# Side-chain choices for a minibinder against a Pseudomonas histidine kinase

A phenylalanine near the start of a helix is the most distinctive residue of this site on the target, a Pseudomonas histidine kinase (the sequence may cover just one domain). Its helix mixes hydrophobic and polar side chains, and nearby loops add an arginine, a glutamate and a tryptophan.

Target sequence: MHQFQVLIHQPRPFHQIVLHQAFNAQGVYSVRLTEDMPGTLACLNQERPVDVLVLDHDMPISSAQSLFRHLATEGAAQALLFVGQGKGNGPDLAREARKLGLWVLDELPWPMSTVALGKALGRLPAPIG

Starting minibinder, 68 residues: SPYEDSFEELFRILVANMPPYAGRRAEFRYRFDKMYEQAAKRAGGRADEAELLAMVRAEVESGLRDQQ

Folding the sequences together gives this model.
Amino acid sequence: MHQFQVLIHQPRPFHQIVLHQAFNAQGVYSVRLTEDMPGTLACLNQERPVDVLVLDHDMPISSAQSLFRHLATEGAAQALLFVGQGKGNGPDLAREARKLGLWVLDELPWPMSTVALGKALGRLPAPIG
Amino acid sequence: SPYEDSFEELFRILVANMPPYAGRRAEFRYRFDKMYEQAAKRAGGRADEAELLAMVRAEVESGLRDQQ
Repeated sequence: MHQFQVLIHQPRPFHQIVLHQAFNAQGVYSVRLTEDMPGTLACLNQERPVDVLVLDHDMPISSAQSLFRHLATEGAAQALLFVGQGKGNGPDLAREARKLGLWVLDELPWPMSTVALGKALGRLPAPIG
Repeated sequence: SPYEDSFEELFRILVANMPPYAGRRAEFRYRFDKMYEQAAKRAGGRADEAELLAMVRAEVESGLRDQQ
């Protein structure tokens, strides 16, 4: 059985570790990690598919909008997962992604719940080789 | 150097406050060292070690806050 292909964009190293372990706890080991936008775009342009792109819900809106337009145009990732507090008085990144037709798999808060992650991943089609 | 002692002390605080990740000390070490590198990049390579330590401390504190 093929694993879900996950790409994590997370500039903050501790949050990156937490996410990596959370996916491993759900039996997902095909995880690529990036800490900046150039690295994320490079991974999205590789031949290896991305089933889930994990984004920080508190990332800058301008960076997010640029990325969303790229994803909407290129179809480089099947689904998005937002992790973080989000919203507050700032822009709703998940809403912006949905406006562009991107599939937002879920919006999960910190601290990361591996059970909640597992439920979110259950919404994806099974990775069939 | 005194910054090395403070940097190592900060790492020990991090490890002590992230118990669900026991057994990944090497990964924690690698990612902790990346914080220093990322702080230096954000500062454009001009920050002194006290400034870099403060930036890393802020990142550690932010991460610990989010994990509570």

All structures and outcomes here come from computational prediction, and none has been confirmed by experiment. Each variant is built on, and ranked against, the best design so far, which I call the template.

## The binder loop and the target helix

Y21Q, in the loop after binder helix 1, comes out behind the starting design in the prediction. Neither sequence can be placed on the target with confidence, so there are no contacts to explain why glutamine does worse than tyrosine.

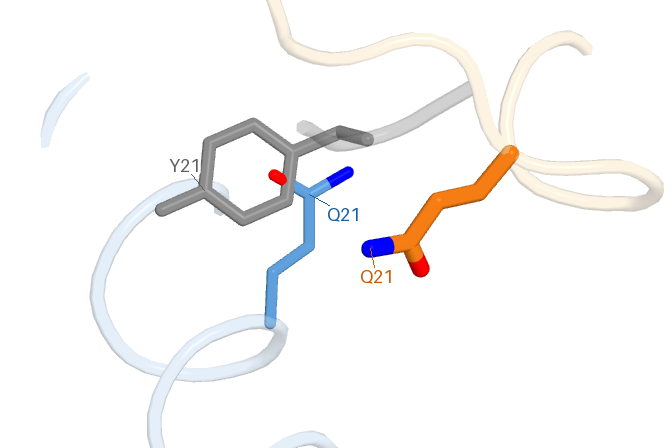
Binder mutation Y21Q near target Q21, with the old binder overlaid on the new pose, the old side chain in gray, the new one in orange and the target in blue. The close-ups each come from a single predicted structure, whose polar contacts are dashed; the text goes by what most predictions agree on, which may be fewer bonds.

With Y21F, predicted binding is far stronger. The binder now adopts a well-defined pose, with its F21 lying against target I17, V18 and Q21. Phenylalanine is tyrosine without the hydroxyl, so a reasonable inference is that this largely nonpolar patch prefers a ring with no polar group to bury. That would also fit the glutamine result. Y21F becomes the template.

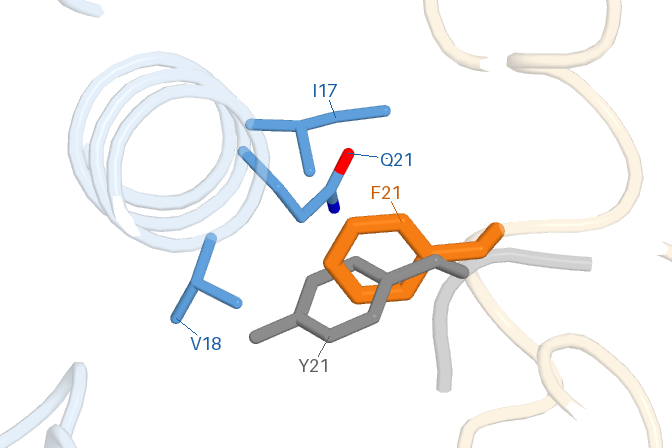
Binder mutation Y21F with target I17, V18 and Q21.

## Binder helices 2 and 3

K41R, in helix 2, leaves the prediction about level. Neither lysine nor arginine makes a lasting contact with the target here, and the charge is the same. The template keeps K41.

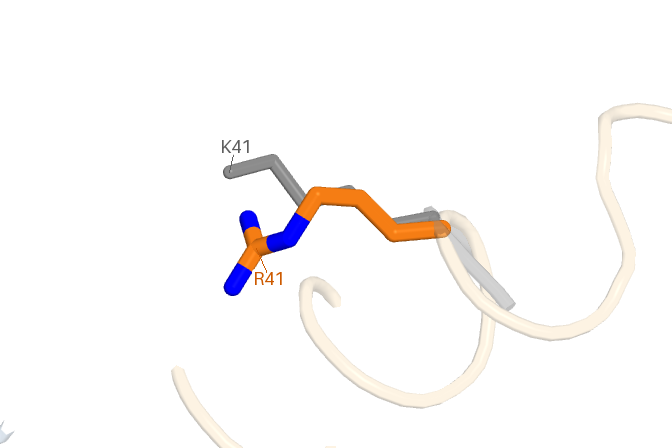
Binder mutation K41R, with no target residue near enough to draw.

K34R/Q67W underperforms by a wide margin in silico. In the template, binder K34 rests on target P13 and forms a salt bridge with E35, while binder Q67 lies against target V18 and W110. With both replaced, the pose is no longer reliable. Arginine may fit the lysine's site poorly, or tryptophan may be too bulky, but the pair does not separate these possibilities. Neither mutation is kept.

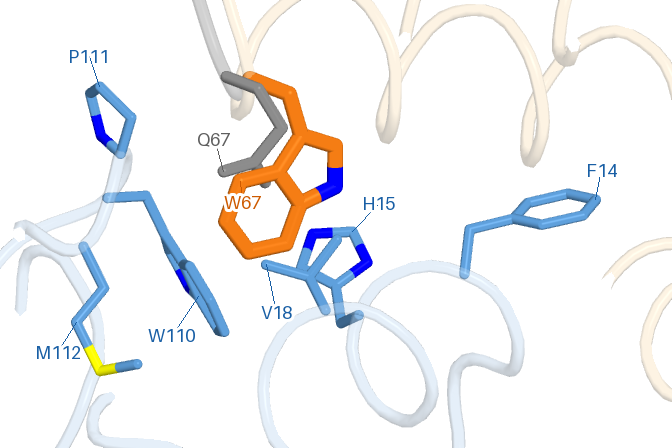
Binder mutation Q67W with target F14, H15, V18, W110, P111 and M112.

E27L/R31A, both in helix 2, comes out far ahead in the prediction. Binder E27 lies against target I17 and H20 and hydrogen bonds to the histidine; leucine keeps both neighbors without that bond. Binder R31 contacts target P13 and hydrogen bonds to Q16, whereas alanine sits against P13 and I17. The binder loop adjusts too: M18 reaches target F14, F21 leaves target I17 and V18, and R24 leaves target I17.

Giving up hydrogen bonds can pay when the charged groups that make them must shed water beside a hydrophobic residue such as target I17. That is a plausible reading here, although neither mutation can be credited alone. Both join Y21F in the template.

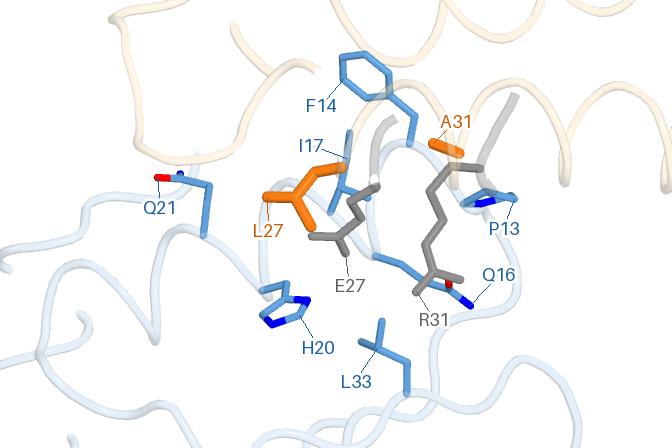
Binder mutations E27L/R31A with target P13, F14, Q16, I17, H20, Q21 and L33.

E59M, in helix 3, roughly ties with the template by the score. The glutamate forms a salt bridge with target R12, and methionine finds no steady partner. This suggests that the bridge adds little, as is common for ion pairs exposed to water. E59 stays.

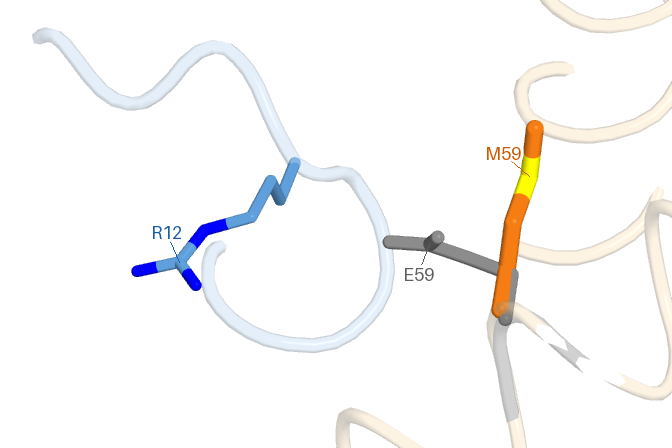
Binder mutation E59M with target R12.

A31G makes predicted binding much weaker. Alanine fits against target P13 and I17, but glycine only grazes them, and binder L27 and F28 also lose contact with I17. The methyl group appears to support the packing around it. Glycine's flexibility may additionally destabilize the helix. The template retains alanine.

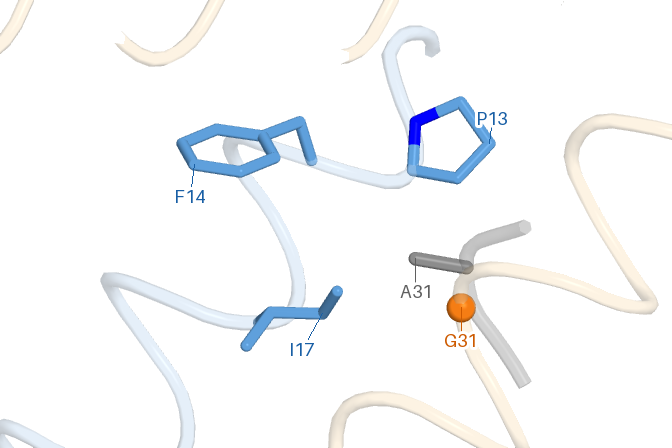
Binder mutation A31G with target P13, F14 and I17.

## The loop and the adjoining face of helix 2

M18E/Y30L is far inferior by the score. Binder M18 touches target F14, while glutamate there has no stable contact. Binder Y30 hydrogen bonds to target Q16, while leucine lies against I17. The whole pose moves: binder F21, L27 and A31 come onto target F14, and binder F21, L27 and F28 lose target Q21, H20 and I17, respectively. A charge near a hydrophobic patch or the loss of a polar anchor could each cause such a slide, and the pair is dropped without showing which matters.

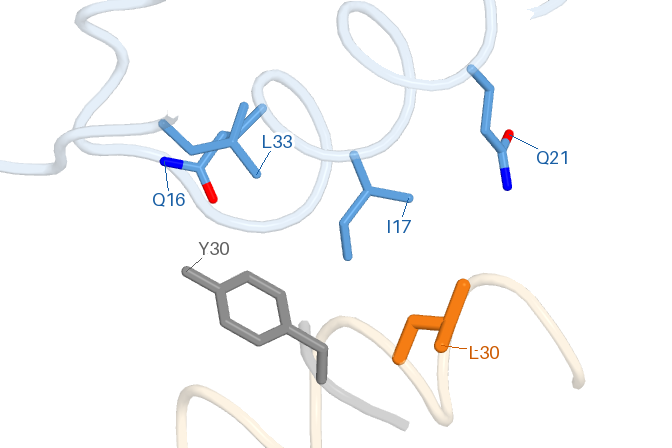
Binder mutation Y30L with target Q16, I17, Q21 and L33.

P20E, in the loop, outperforms the template in silico. Proline has no consistent contact with the target, and glutamate merely brushes target Q21. The larger changes involve its neighbors: binder F21 regains target I17 and V18, and binder M18 moves from target F14 to V18. Since proline restricts the backbone, the benefit may come from letting the loop settle differently, more than from the new charge. P20E is carried forward, making the template P20E/Y21F/E27L/R31A.

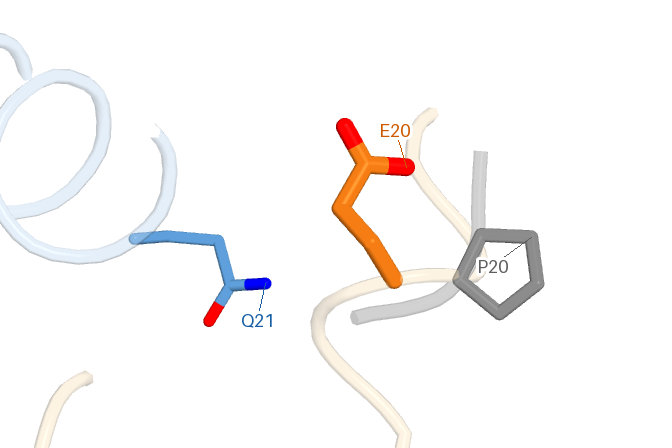
Binder mutation P20E with target Q21.

## Helix 3 and the target loops

E59S/Q68M makes no appreciable difference to the prediction. Serine gives up the salt bridge to target R12, and binder residue 68 only skims target P111 as either glutamine or methionine. Binder S62 also loses its hydrogen bond to target R12, and binder Y30 its contact with target I17. As with E59M, the link to R12 looks dispensable. The template is unchanged.

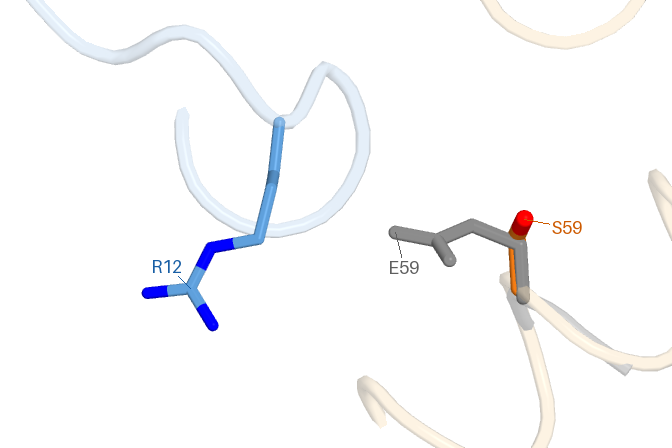
Binder mutation E59S with target R12.

With Q67T, predicted binding is about the same. Glutamine contacts target V18 and W110, and the shorter threonine contacts H15 and W110. Binder D66 picks up target H15, while binder F21 loses target V18. These gains and losses may simply offset each other, and Q67 remains.

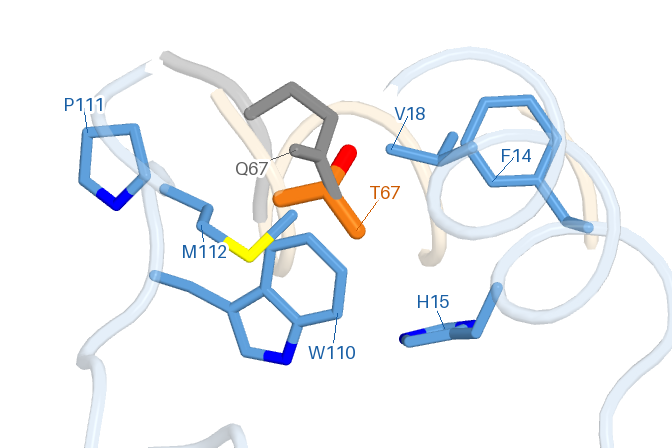
Binder mutation Q67T with target F14, H15, V18, W110, P111 and M112.

## Around target P13 and F14

A31Y falls behind the template in the prediction. Where alanine sits on target P13 and I17, tyrosine extends along Q16, I17 and H20 and hydrogen bonds to H20. Other contacts appear, between binder L27 and target Q21, binder K34 and target Q16, and binder E59 and target P13. However, binder F21 loses target V18, binder L27 loses target I17, and binder Y30 loses its hydrogen bond to target Q16. The ring seems to make room for itself at the expense of better-fitting contacts, and it is not kept.

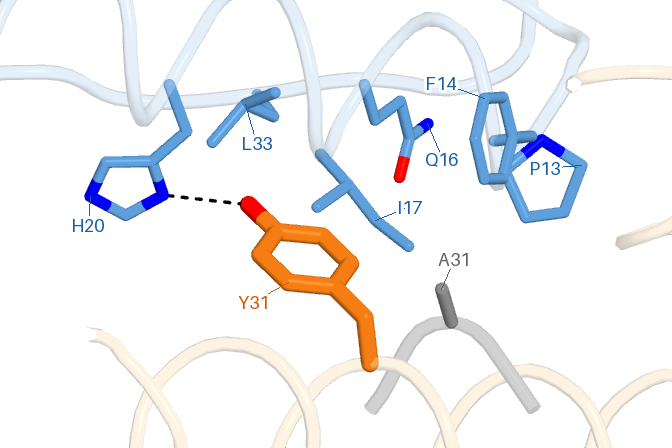
Binder mutation A31Y with target P13, F14, Q16, I17, H20 and L33.

V60F, in helix 3, performs on a par with the template in silico. Both side chains lie against target F14. Elsewhere, binder Q38 gains a hydrogen bond to target E35, and binder M18 loses target V18. There is apparently room for a ring here but no net reward, so V60 stays.

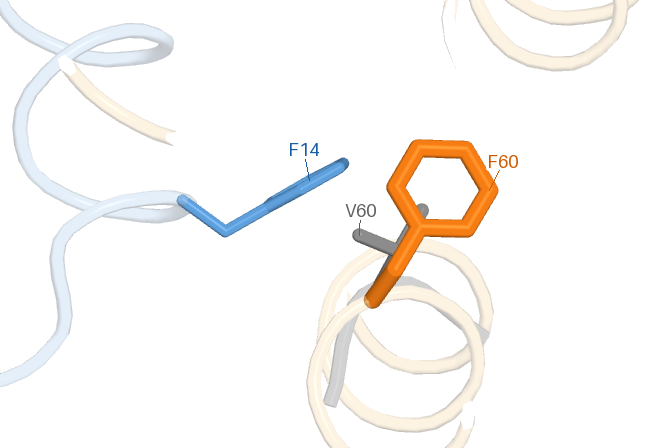
Binder mutation V60F with target F14.

A31M gives weaker predicted binding. Methionine retains alanine's contacts with target P13 and I17 and adds F14, which binder M18, M35 and Q67 now touch as well. In exchange, binder F28 comes off target I17 and binder V60 off target F14. Taken with glycine and tyrosine, this suggests a size requirement: a methyl group fills the space, and even a flexible hydrophobic chain disturbs its surroundings. A31 is retained.

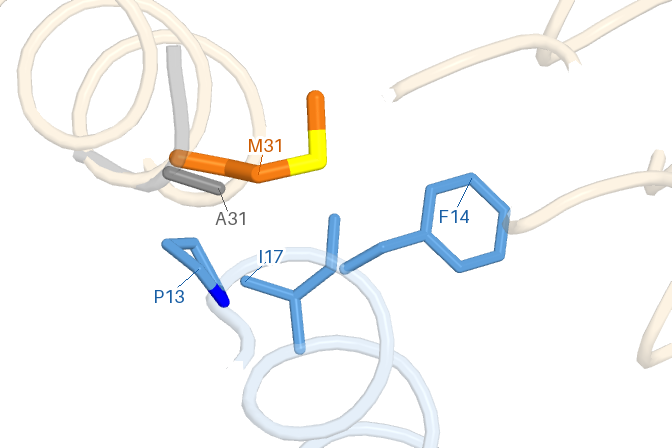
Binder mutation A31M with target P13, F14 and I17.

## Binder helices 1 and 3

L14I, in helix 1, is about even with the template by the score. Either isomer contacts target F14, though with isoleucine binder V60 no longer does. The surface around this ring seems tolerant of modest changes in hydrophobic shape. The template keeps leucine.

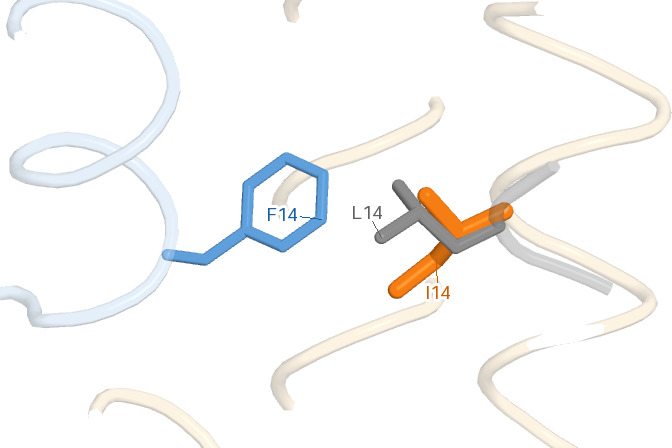
Binder mutation L14I with target F14.

Q67M leaves predicted binding essentially unchanged. Methionine keeps glutamine's contacts with target V18 and W110 and extends to F14 and H15. The contacts do not explain why the wider footprint brings no benefit. The mutation is not carried forward.

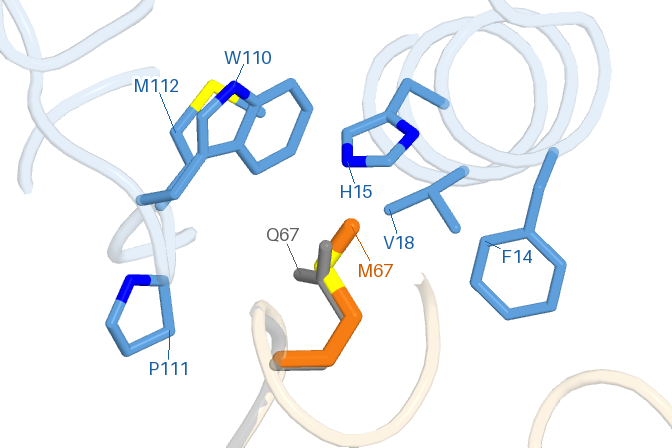
Binder mutation Q67M with target F14, H15, V18, W110, P111 and M112.

E8D, in helix 1, comes out about level in the prediction. Neither acid engages the target in a sustained way, so shortening the side chain has little to act on. E8 stays.

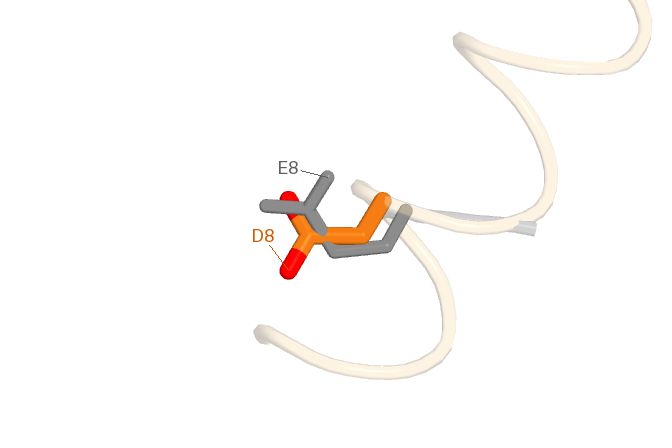
Binder mutation E8D, with no target residue close enough to show.

## The interface as a whole

The best design in the series is P20E/Y21F/E27L/R31A, which ranks far above the start and has a confidently predicted interface.

Its sequence: SPYEDSFEELFRILVANMPEFAGRRALFRYAFDKMYEQAAKRAGGRADEAELLAMVRAEVESGLRDQQ

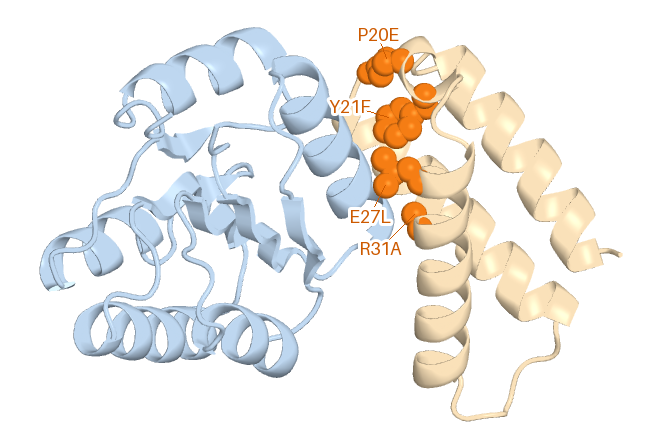
The complete complex, with the target in pale blue, the binder in pale orange and the side chains of P20E/Y21F/E27L/R31A as orange spheres.

The predictions favor close hydrophobic packing along the target helix from P13 to Q21. Target I17 is central, surrounded by binder F21, L27, F28, Y30 and A31. In the binder, position 21 does best with phenylalanine, position 31 with alanine, and position 27 with leucine, though that leucine is only tested together with R31A. Glutamate is preferred over proline at binder position 20, possibly through loop geometry. Target F14 is covered by binder L14, V60 and L64, and the hydrophobic replacements tried at 14 and 60 are tolerated.

Polar contacts border this core in the model. Binder R24 pairs with target Q21 and N24, binder Y30 with target Q16, binder K34 with target E35, and binder D66 with target R12 and H15, although none of these is tested alone. The salt bridge from binder E59 can go at little predicted cost, and binder position 67 accepts glutamine, threonine or methionine against target W110.

The predictions disfavor tyrosine or glutamine at binder position 21, glycine or a bulky residue at 31, and the pairs K34R/Q67W and M18E/Y30L. Above all, they favor preserving the snug fit around target I17 over adding contacts that disturb it.